Designing a minibinder against a DUF6968 domain protein

The target is a DUF6968 domain-containing protein from Rhodopseudomonas palustris.

Target sequence: MARTLMVQAKDSSPRVDVQIFPPKAGKSSWECAWQIKWPDRTRTNSGHGVDSMQAVLHAMQMVGSELYASEEHRSGHLTWKEGYSGYGFPVQVRIRDLLLRDDAKFL

Starting binder sequence: SEEERRRRALRKARRDAEEYIRALRAAGLYDPERDRYVVSVLRDGYQVTFLVVRGRVTPVDVVRVD

Structure prediction before any mutation:
Amino acid sequence: MARTLMVQAKDSSPRVDVQIFPPKAGKSSWECAWQIKWPDRTRTNSGHGVDSMQAVLHAMQMVGSELYASEEHRSGHLTWKEGYSGYGFPVQVRIRDLLLRDDAKFL
Amino acid sequence: SEEERRRRALRKARRDAEEYIRALRAAGLYDPERDRYVVSVLRDGYQVTFLVVRGRVTPVDVVRVD
């Protein structure tokens, strides 16, 4: 599964490529690897779950959290699709709320 | 007990998250004054998620996945 976002820069809009790989059964949990290829860095990790569906859900939530925690998001330069204000990933409400409250402390 | 297993998992996961952040800082990839991270680790059958803001590592989710 894949999604492309963009970082708005001075003279360009370099891409951010997101991949979520097929879940696989591990020793004690299902594992769903994911990857975010930023223009200047690559982030990788895995979501884990009691089954393949939960592993995928957790992987998507981790990707969402990574995007919202990024400086590219905080600065307002990260975009996905015209007319959308979000990035189309599930994000645990508590994590999003904590990030917004932290931003408010410095405004 | 399950509660003891959970507490141990959280302690181990916090050390992992702190170690990860220290490695990023040593590599010049983390500035505690500006950078925020969401770190998830697996320990003792629990997936533990931390929010890292200004060097503070706060657990925000602890889910049994085994």
């Amino acid at each position: 599964m894949a999604r492309t976002l963009m970082v708005q820069a001075k003279d360009s809009s370099p891409r951010v490529d997101v991949q979520i790989f097929p879940p696989k059964a591990g020793k004690s949990s299902w594992e769903c690897a994911w990857q975010i290829k930023w223009p200047d860095r690559t982030r990788t990790n895995s979501g884990h779950g009691v089954d393949s569906m939960q592993a995928v859900l957790h992987a998507m939530q981790m990707v969402g959290s990574e995007l919202y925690a990024s400086e590219e998001h905080r600065s307002g330069h990260l975009t996905w699709k015209e007319g959308y204000s979000g990035y189309g990933f599930p994000v645990q409400v508590r994590i999003r709320d904590l990030l917004l409250r932290d931003d408010a402390k410095f405004l | 007990s399950e509660e003891e297993r959970r507490r141990r998992a959280l302690r181990k996961a916090r050390r992992d998250a702190e170690e990860y952040i220290r490695a990023l800082r040593a590599a010049g990839l983390y500035d505690p004054e500006r950078d925020r991270y969401v770190v998830s680790v697996l320990r003792d059958g629990y997936q533990v998620t931390f929010l890292v803001v200004r060097g503070r590592v706060t657990p925000v989710d602890v889910v049994r996945v085994d």

The structures and binding effects described here are all model predictions, and experiments might show something different.

1. The first step changes the binder's V to I at position 38, in its first strand, and V to K at position 65, in the loop at its tail. The pair is predicted to weaken binding. One substitution enlarges a branched hydrophobic side chain, and the other introduces a long, positively charged one. Neither the starting design nor the variant can be placed reliably on the target, so there are no contacts to explain the difference. The starting design remains the parent sequence.

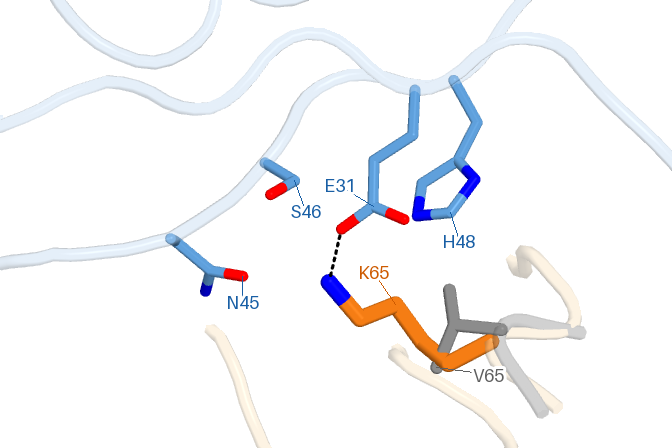
V to K at position 65, with the old binder laid onto the new pose, showing the old side chain in gray, the new one in orange and target residues E31, N45, S46 and H48 in blue. Throughout, dashed lines are the polar contacts of just the one model drawn; the text counts only contacts that most of the models share.

2. Changing R to A at loop position 36 and Q to L at position 47, in the second strand, is predicted to destabilize the complex. Both substitutions remove side chains that can form hydrogen bonds, but with the binder's position still uncertain, it is unclear whether that matters. Neither is kept.

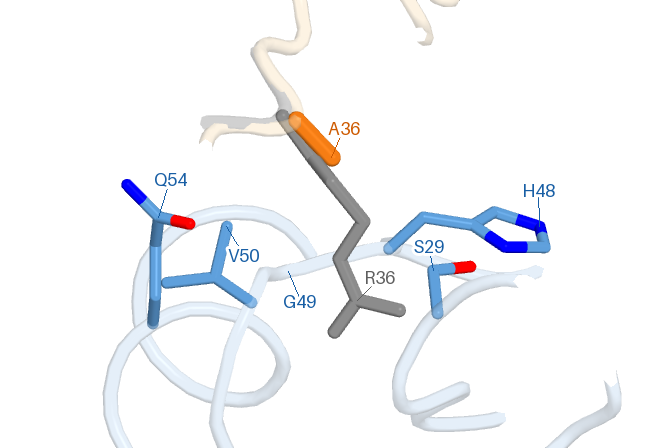
R to A at position 36, with the old binder laid onto the new pose, near target residues S29, H48, G49, V50 and Q54.

3. Next come Y to S at position 37 and L to H at position 51, in the first and second strands. Together they are predicted to weaken binding. A large aromatic side chain shrinks and a hydrophobic one turns polar, yet no dependable binding arrangement emerges to interpret. The parent sequence stays the same.

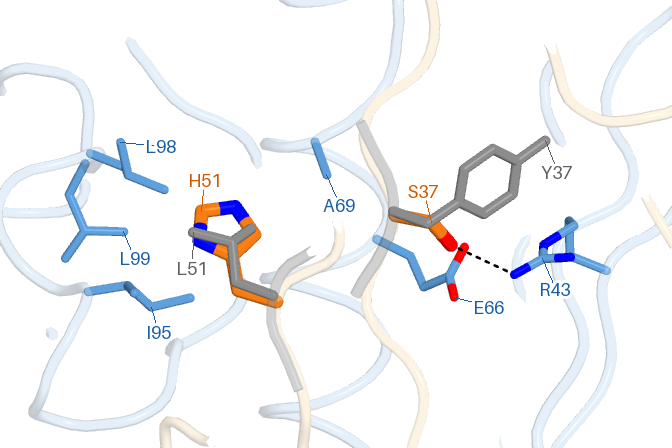
Y to S at position 37 and L to H at position 51, with target residues R43, E66, A69, I95, L98 and L99.

4. With R to E at loop position 54 and V to T at position 60, in the third strand, the binder is predicted to form a less stable complex. The first substitution reverses a charge, while the second swaps a methyl group for a hydroxyl. The docking is still too uncertain to assign a cause, and both are dropped.

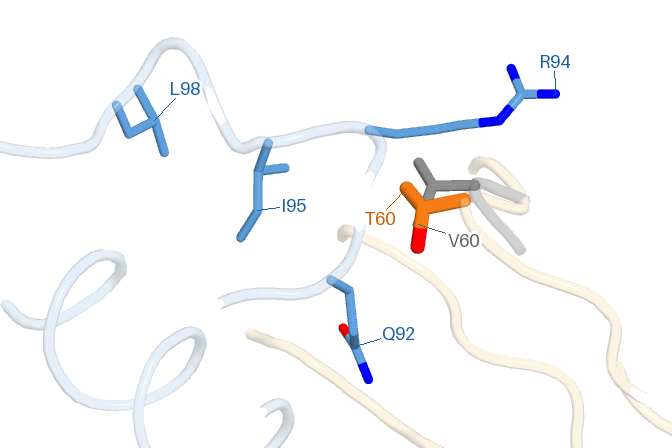
V to T at position 60, beside target residues Q92, R94, I95 and L98.

5. Two neighboring substitutions in the first strand, Y to R at position 37 and V to P at position 38, are predicted to strengthen binding greatly. The binder now takes up a well-defined position on the target. Its P38 rests against S65, E66 and A69 on a target helix, where a compact, rigid ring may both fit the surface and fix the shape of the strand.

   The binder's R37 lies against the target's R43. Two positive charges would normally repel, although arginines can stack their flat ends or touch through their carbon chains. This step cannot divide the credit between the substitutions, and both enter the parent sequence.

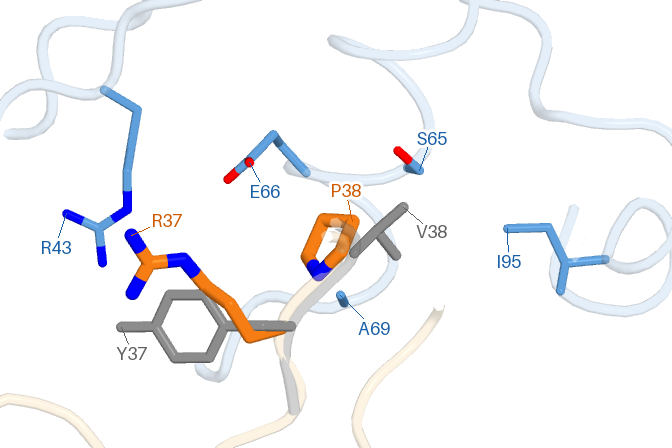
Y to R at position 37 and V to P at position 38, with target residues R43, S65, E66, A69 and I95.

6. At the binder's C-terminus, D to E at position 66 is predicted to stabilize the complex. D66 already touches S28 in a target loop, and E66 keeps that contact while adding a hydrogen bond to it. The charge is unchanged, so the likely benefit is reach: one more methylene group lets the acid meet the serine. The substitution is carried forward.

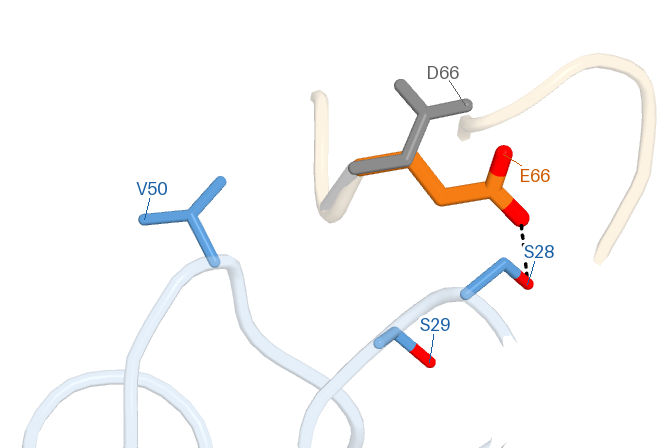
D to E at position 66, near target residues S28, S29 and V50.

7. This step pairs R to M at position 34 with V to H at position 65, both in loops, and is predicted to weaken binding sharply. In the parent sequence, the binder's R34 makes a backbone hydrogen bond to the target's R74. The binder's V65 sits against the target's H48 and G49 and forms a backbone-to-backbone hydrogen bond with V50.

   The variant can no longer be placed with confidence. A larger, more polar side chain may sit poorly where valine lies close to the target's backbone, which would also fit the lysine result in step 1. Neither replacement is tested alone, however, and M34 could be responsible here. Both substitutions are discarded.

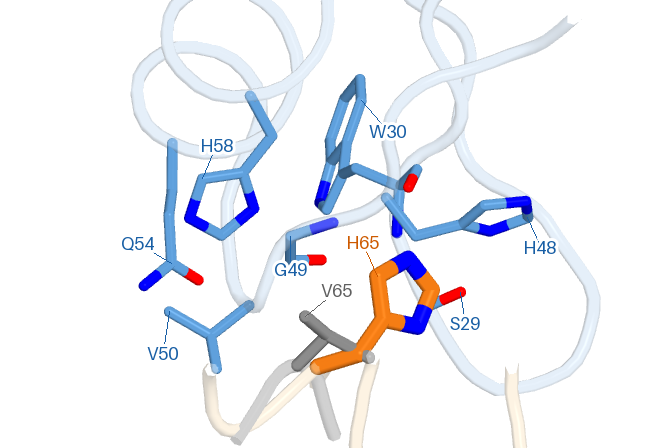
V to H at position 65, with the variant laid onto the earlier design's pose, near target residues including H48, G49 and V50.

8. On its own, V to G at position 60 is predicted to destabilize the complex severely. The binder's V60 nestles against Q92 and I95 in a target loop, and without its side chain the binder has no settled position. Glycine removes the hydrophobic surface that meets I95 and also tends to loosen a strand, so both packing and folding may suffer. Valine stays.

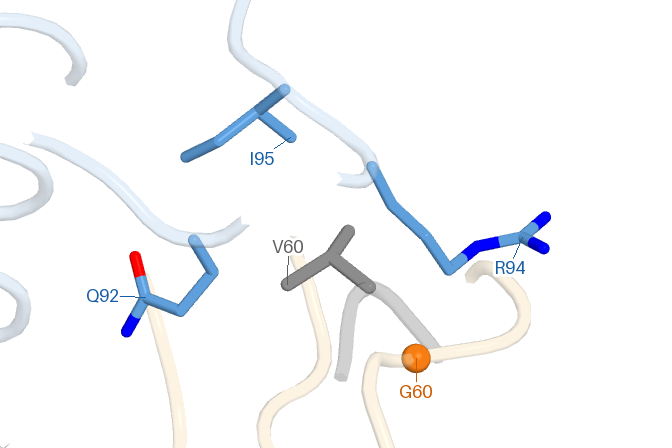
V to G at position 60, with target residues Q92, R94 and I95.

9. Substituting P to I at position 38 and D to E at position 61, in the third strand, is predicted to weaken binding by a wide margin. Locally, the contacts look richer. I38 keeps the proline's contacts with the target's S65, E66 and A69 and also reaches I95, while E61 adds a hydrogen bond to the target's Q92, which D61 only touched. The binder's R36 gains hydrogen bonds to the target backbone at Y68 and A69, along with a contact with L99.

   Meanwhile, the binder's T49 and V60 both lose touch with Q92. The interface may have shifted at their expense, or the proline's rigidity may be missed, but the contacts alone do not explain so large a drop. The parent sequence is retained.

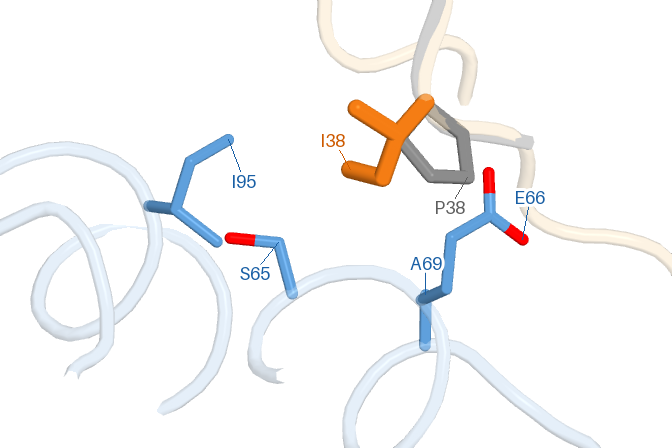
P to I at position 38, against target residues S65, E66, A69 and I95.

10. In the second strand, Q to L at position 47 and T to M at position 49 are predicted to make the complex far less stable. Before the change, the binder's Q47 hydrogen bonds to the backbone of the target's H48, and T49 leans on the target's Q92. Afterward, the binding arrangement is uncertain. Leucine's side chain cannot make that hydrogen bond, and methionine trades a short, strand-favoring side chain for a long, flexible one. Either could account for the loss, and neither is kept.

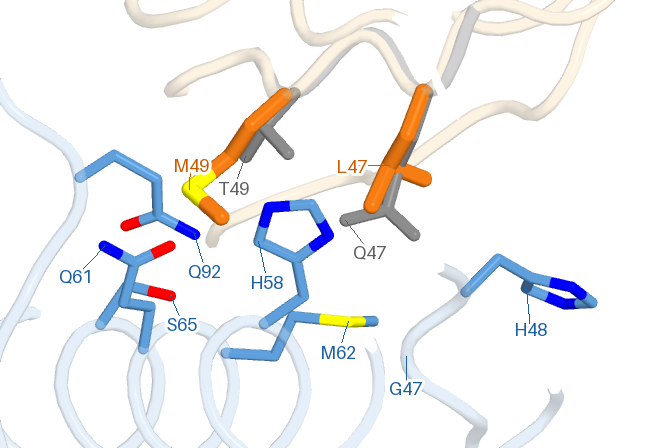
Q to L at position 47 and T to M at position 49, with the variant laid onto the earlier design's pose, near target residues including H48, M62 and Q92.

11. A single loop substitution, R to I at position 36, is predicted to strengthen binding. The binder's R36 contacts the target's A69 and R74, which brings its positive charge close to that of R74. I36 touches the same residues without the charge, so it probably preserves the packing while relieving repulsion. Alanine also removed this charge in step 2, but it is much smaller and came with another substitution in a binder that had no clear position. I36 joins the parent sequence.

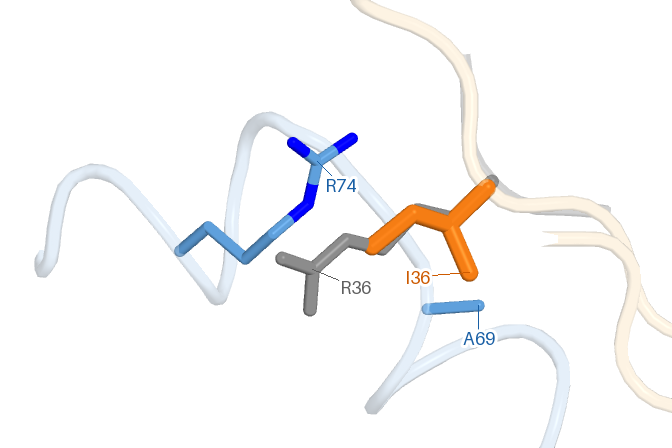
R to I at position 36, beside target residues A69 and R74.

12. In the binder's helix, A to L at position 27 is predicted to leave binding about the same. Neither residue makes a lasting contact with the target, so the extra hydrophobic bulk apparently has nothing there to engage. The parent sequence keeps its alanine.

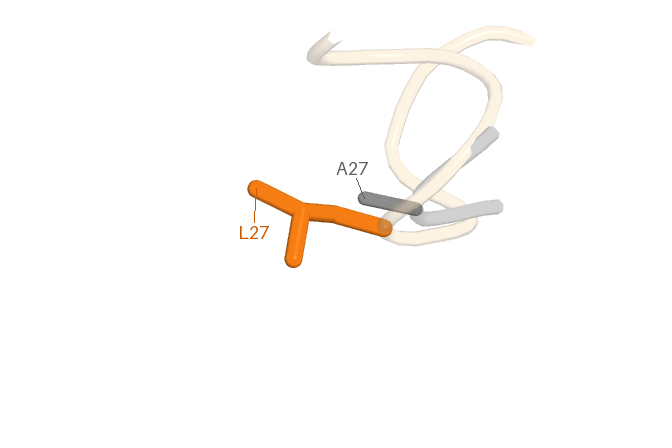
A to L at position 27, with no target residue close enough to be drawn.

13. Changing R to M at position 37 is predicted to weaken binding drastically. The binder's R37 lies against the target's R43, and with methionine in its place the binder loses its well-defined position. Removing a charge next to a target arginine helped in step 11, but the lesson does not transfer. A long, uncharged side chain is evidently not enough here, perhaps because the arginines stack or because R37 helps shape the binder. The contacts do not settle which, and R37 is retained.

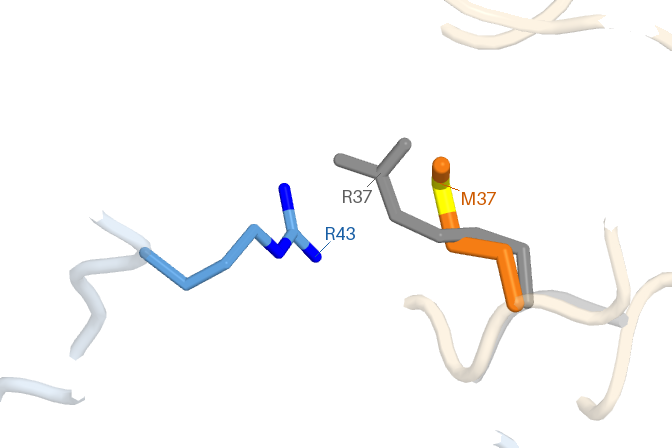
R to M at position 37, next to target residue R43.

14. Together, S to A at position 40 and T to I at position 49, in the first and second strands, are predicted to stabilize the complex. The binder's S40 only grazes the target's M62, and A40 makes similarly light contact with M62 and N45. I49 keeps the threonine's contact with the target's Q92 and now also presses against M62.

    Both substitutions remove a hydroxyl near a hydrophobic methionine. Isoleucine also keeps threonine's branching close to the backbone, which suits a strand and which the methionine of step 10 lacks. The added packing is a plausible source of the gain, though neither substitution is tested alone. Both are carried forward.

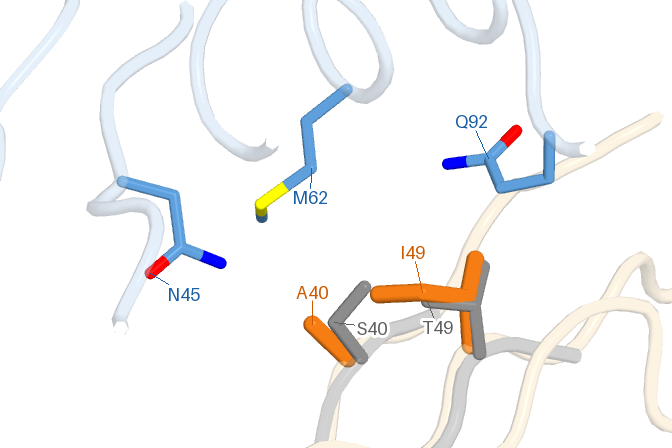
S to A at position 40 and T to I at position 49, with target residues N45, M62 and Q92.

15. The combination of R to E at position 37 and P to R at position 38 is predicted to destabilize the complex greatly. The parent's contacts, R37 with the target's R43 and P38 with its S65, E66 and A69, give way to an uncertain placement. By charge alone the swap looks attractive, since E37 might pair with R43 and R38 with the target's E66. Yet it removes the arginine that mattered in step 13 and puts a long side chain where a compact ring sat, so shape may count for more than charge here. Both substitutions are dropped.

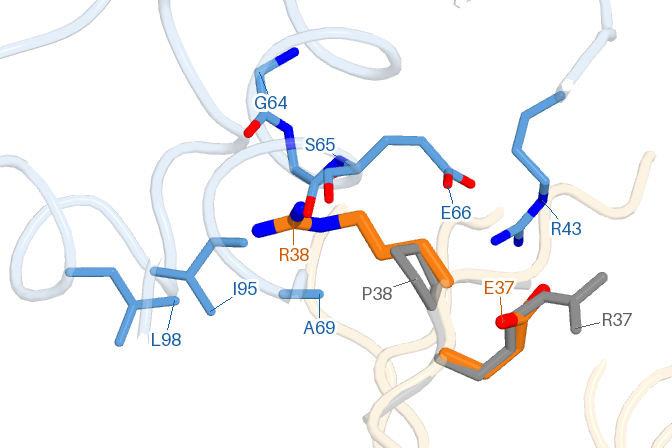
R to E at position 37 and P to R at position 38, with the variant laid onto the earlier design's pose, near target residues including R43, S65, E66 and A69.

16. Changing L to Y at position 42, in the first strand, along with Q to L at position 47 is predicted to weaken binding heavily. Both original residues engage the target's H48, L42 through packing and Q47 through a hydrogen bond to its backbone. The variant has no reliable placement. Tyrosine may crowd the site, and leucine again forfeits the hydrogen bond. L47 also appears in the unfavorable steps 2 and 10, which makes it suspect, but always with another substitution. The parent sequence is unchanged.

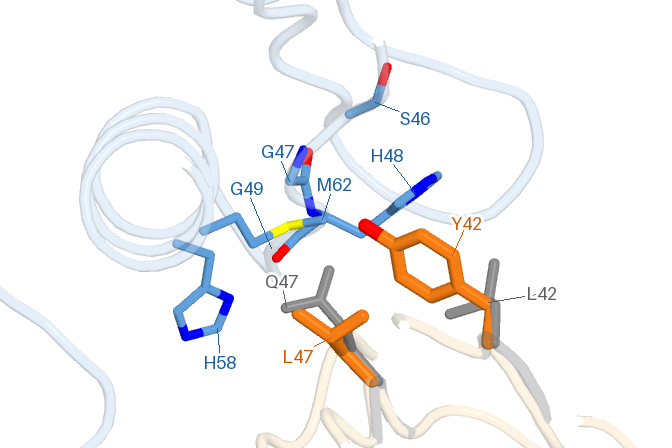
L to Y at position 42 and Q to L at position 47, with the variant laid onto the earlier design's pose, near target residues including G47, H48, H58 and M62.

The best design is the one from step 14, which has a confidently modelled interface and is predicted to bind far more strongly than the starting design. It carries R to I at position 36, Y to R at 37, V to P at 38, S to A at 40, T to I at 49 and D to E at 66.

Final binder sequence: SEEERRRRALRKARRDAEEYIRALRAAGLYDPERDIRPVAVLRDGYQVIFLVVRGRVTPVDVVRVE

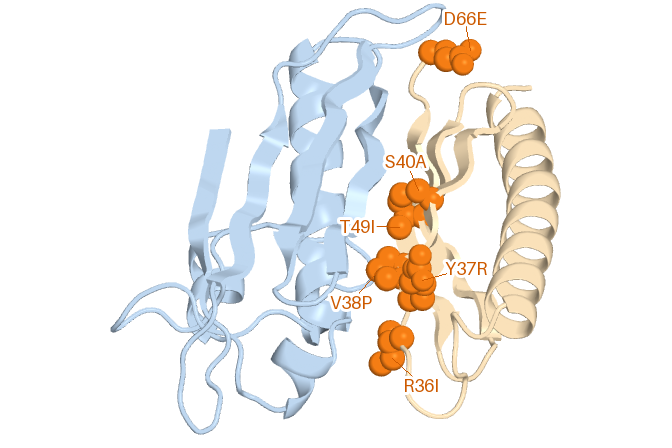
The whole final complex, with the target in pale blue, the binder in pale orange and the side chains that differ from the start as orange spheres.

For this target, the predictions favor a binder that presents mostly compact hydrophobic side chains from its strands and nearby loops. P38 meets the target's S65, E66 and A69, while I49 meets M62 and Q92. V60 covers Q92 and I95, with D61 also touching Q92 and V63 lying against H58. Beside the target's A69 and R74, isoleucine is preferred to arginine at binder position 36, yet position 37 favors arginine despite the like charge of the target's R43. The single substitutions at 36, 37 and 60 give the clearest evidence among these positions.

Around the target's H48, the favored design keeps L42 for packing, Q47 for a hydrogen bond to the backbone, and V65, which also pairs its backbone with the target's V50. At binder position 66, glutamate is preferred to aspartate beside the target's S28, although the hydrogen bond seen in step 6 is only a packing contact in the final model.

The predictions argue against replacing R37 with methionine or stripping the side chain from position 60. Less certainly, because the evidence comes from paired substitutions, they discourage giving up P38 or Q47 and putting larger side chains at 42 or 65. Neither opposite charges nor extra hydrogen bonds guarantee a predicted gain, and the changes that fare best here, once the binder has a defined position, are modest ones that keep existing contacts and refine their fit.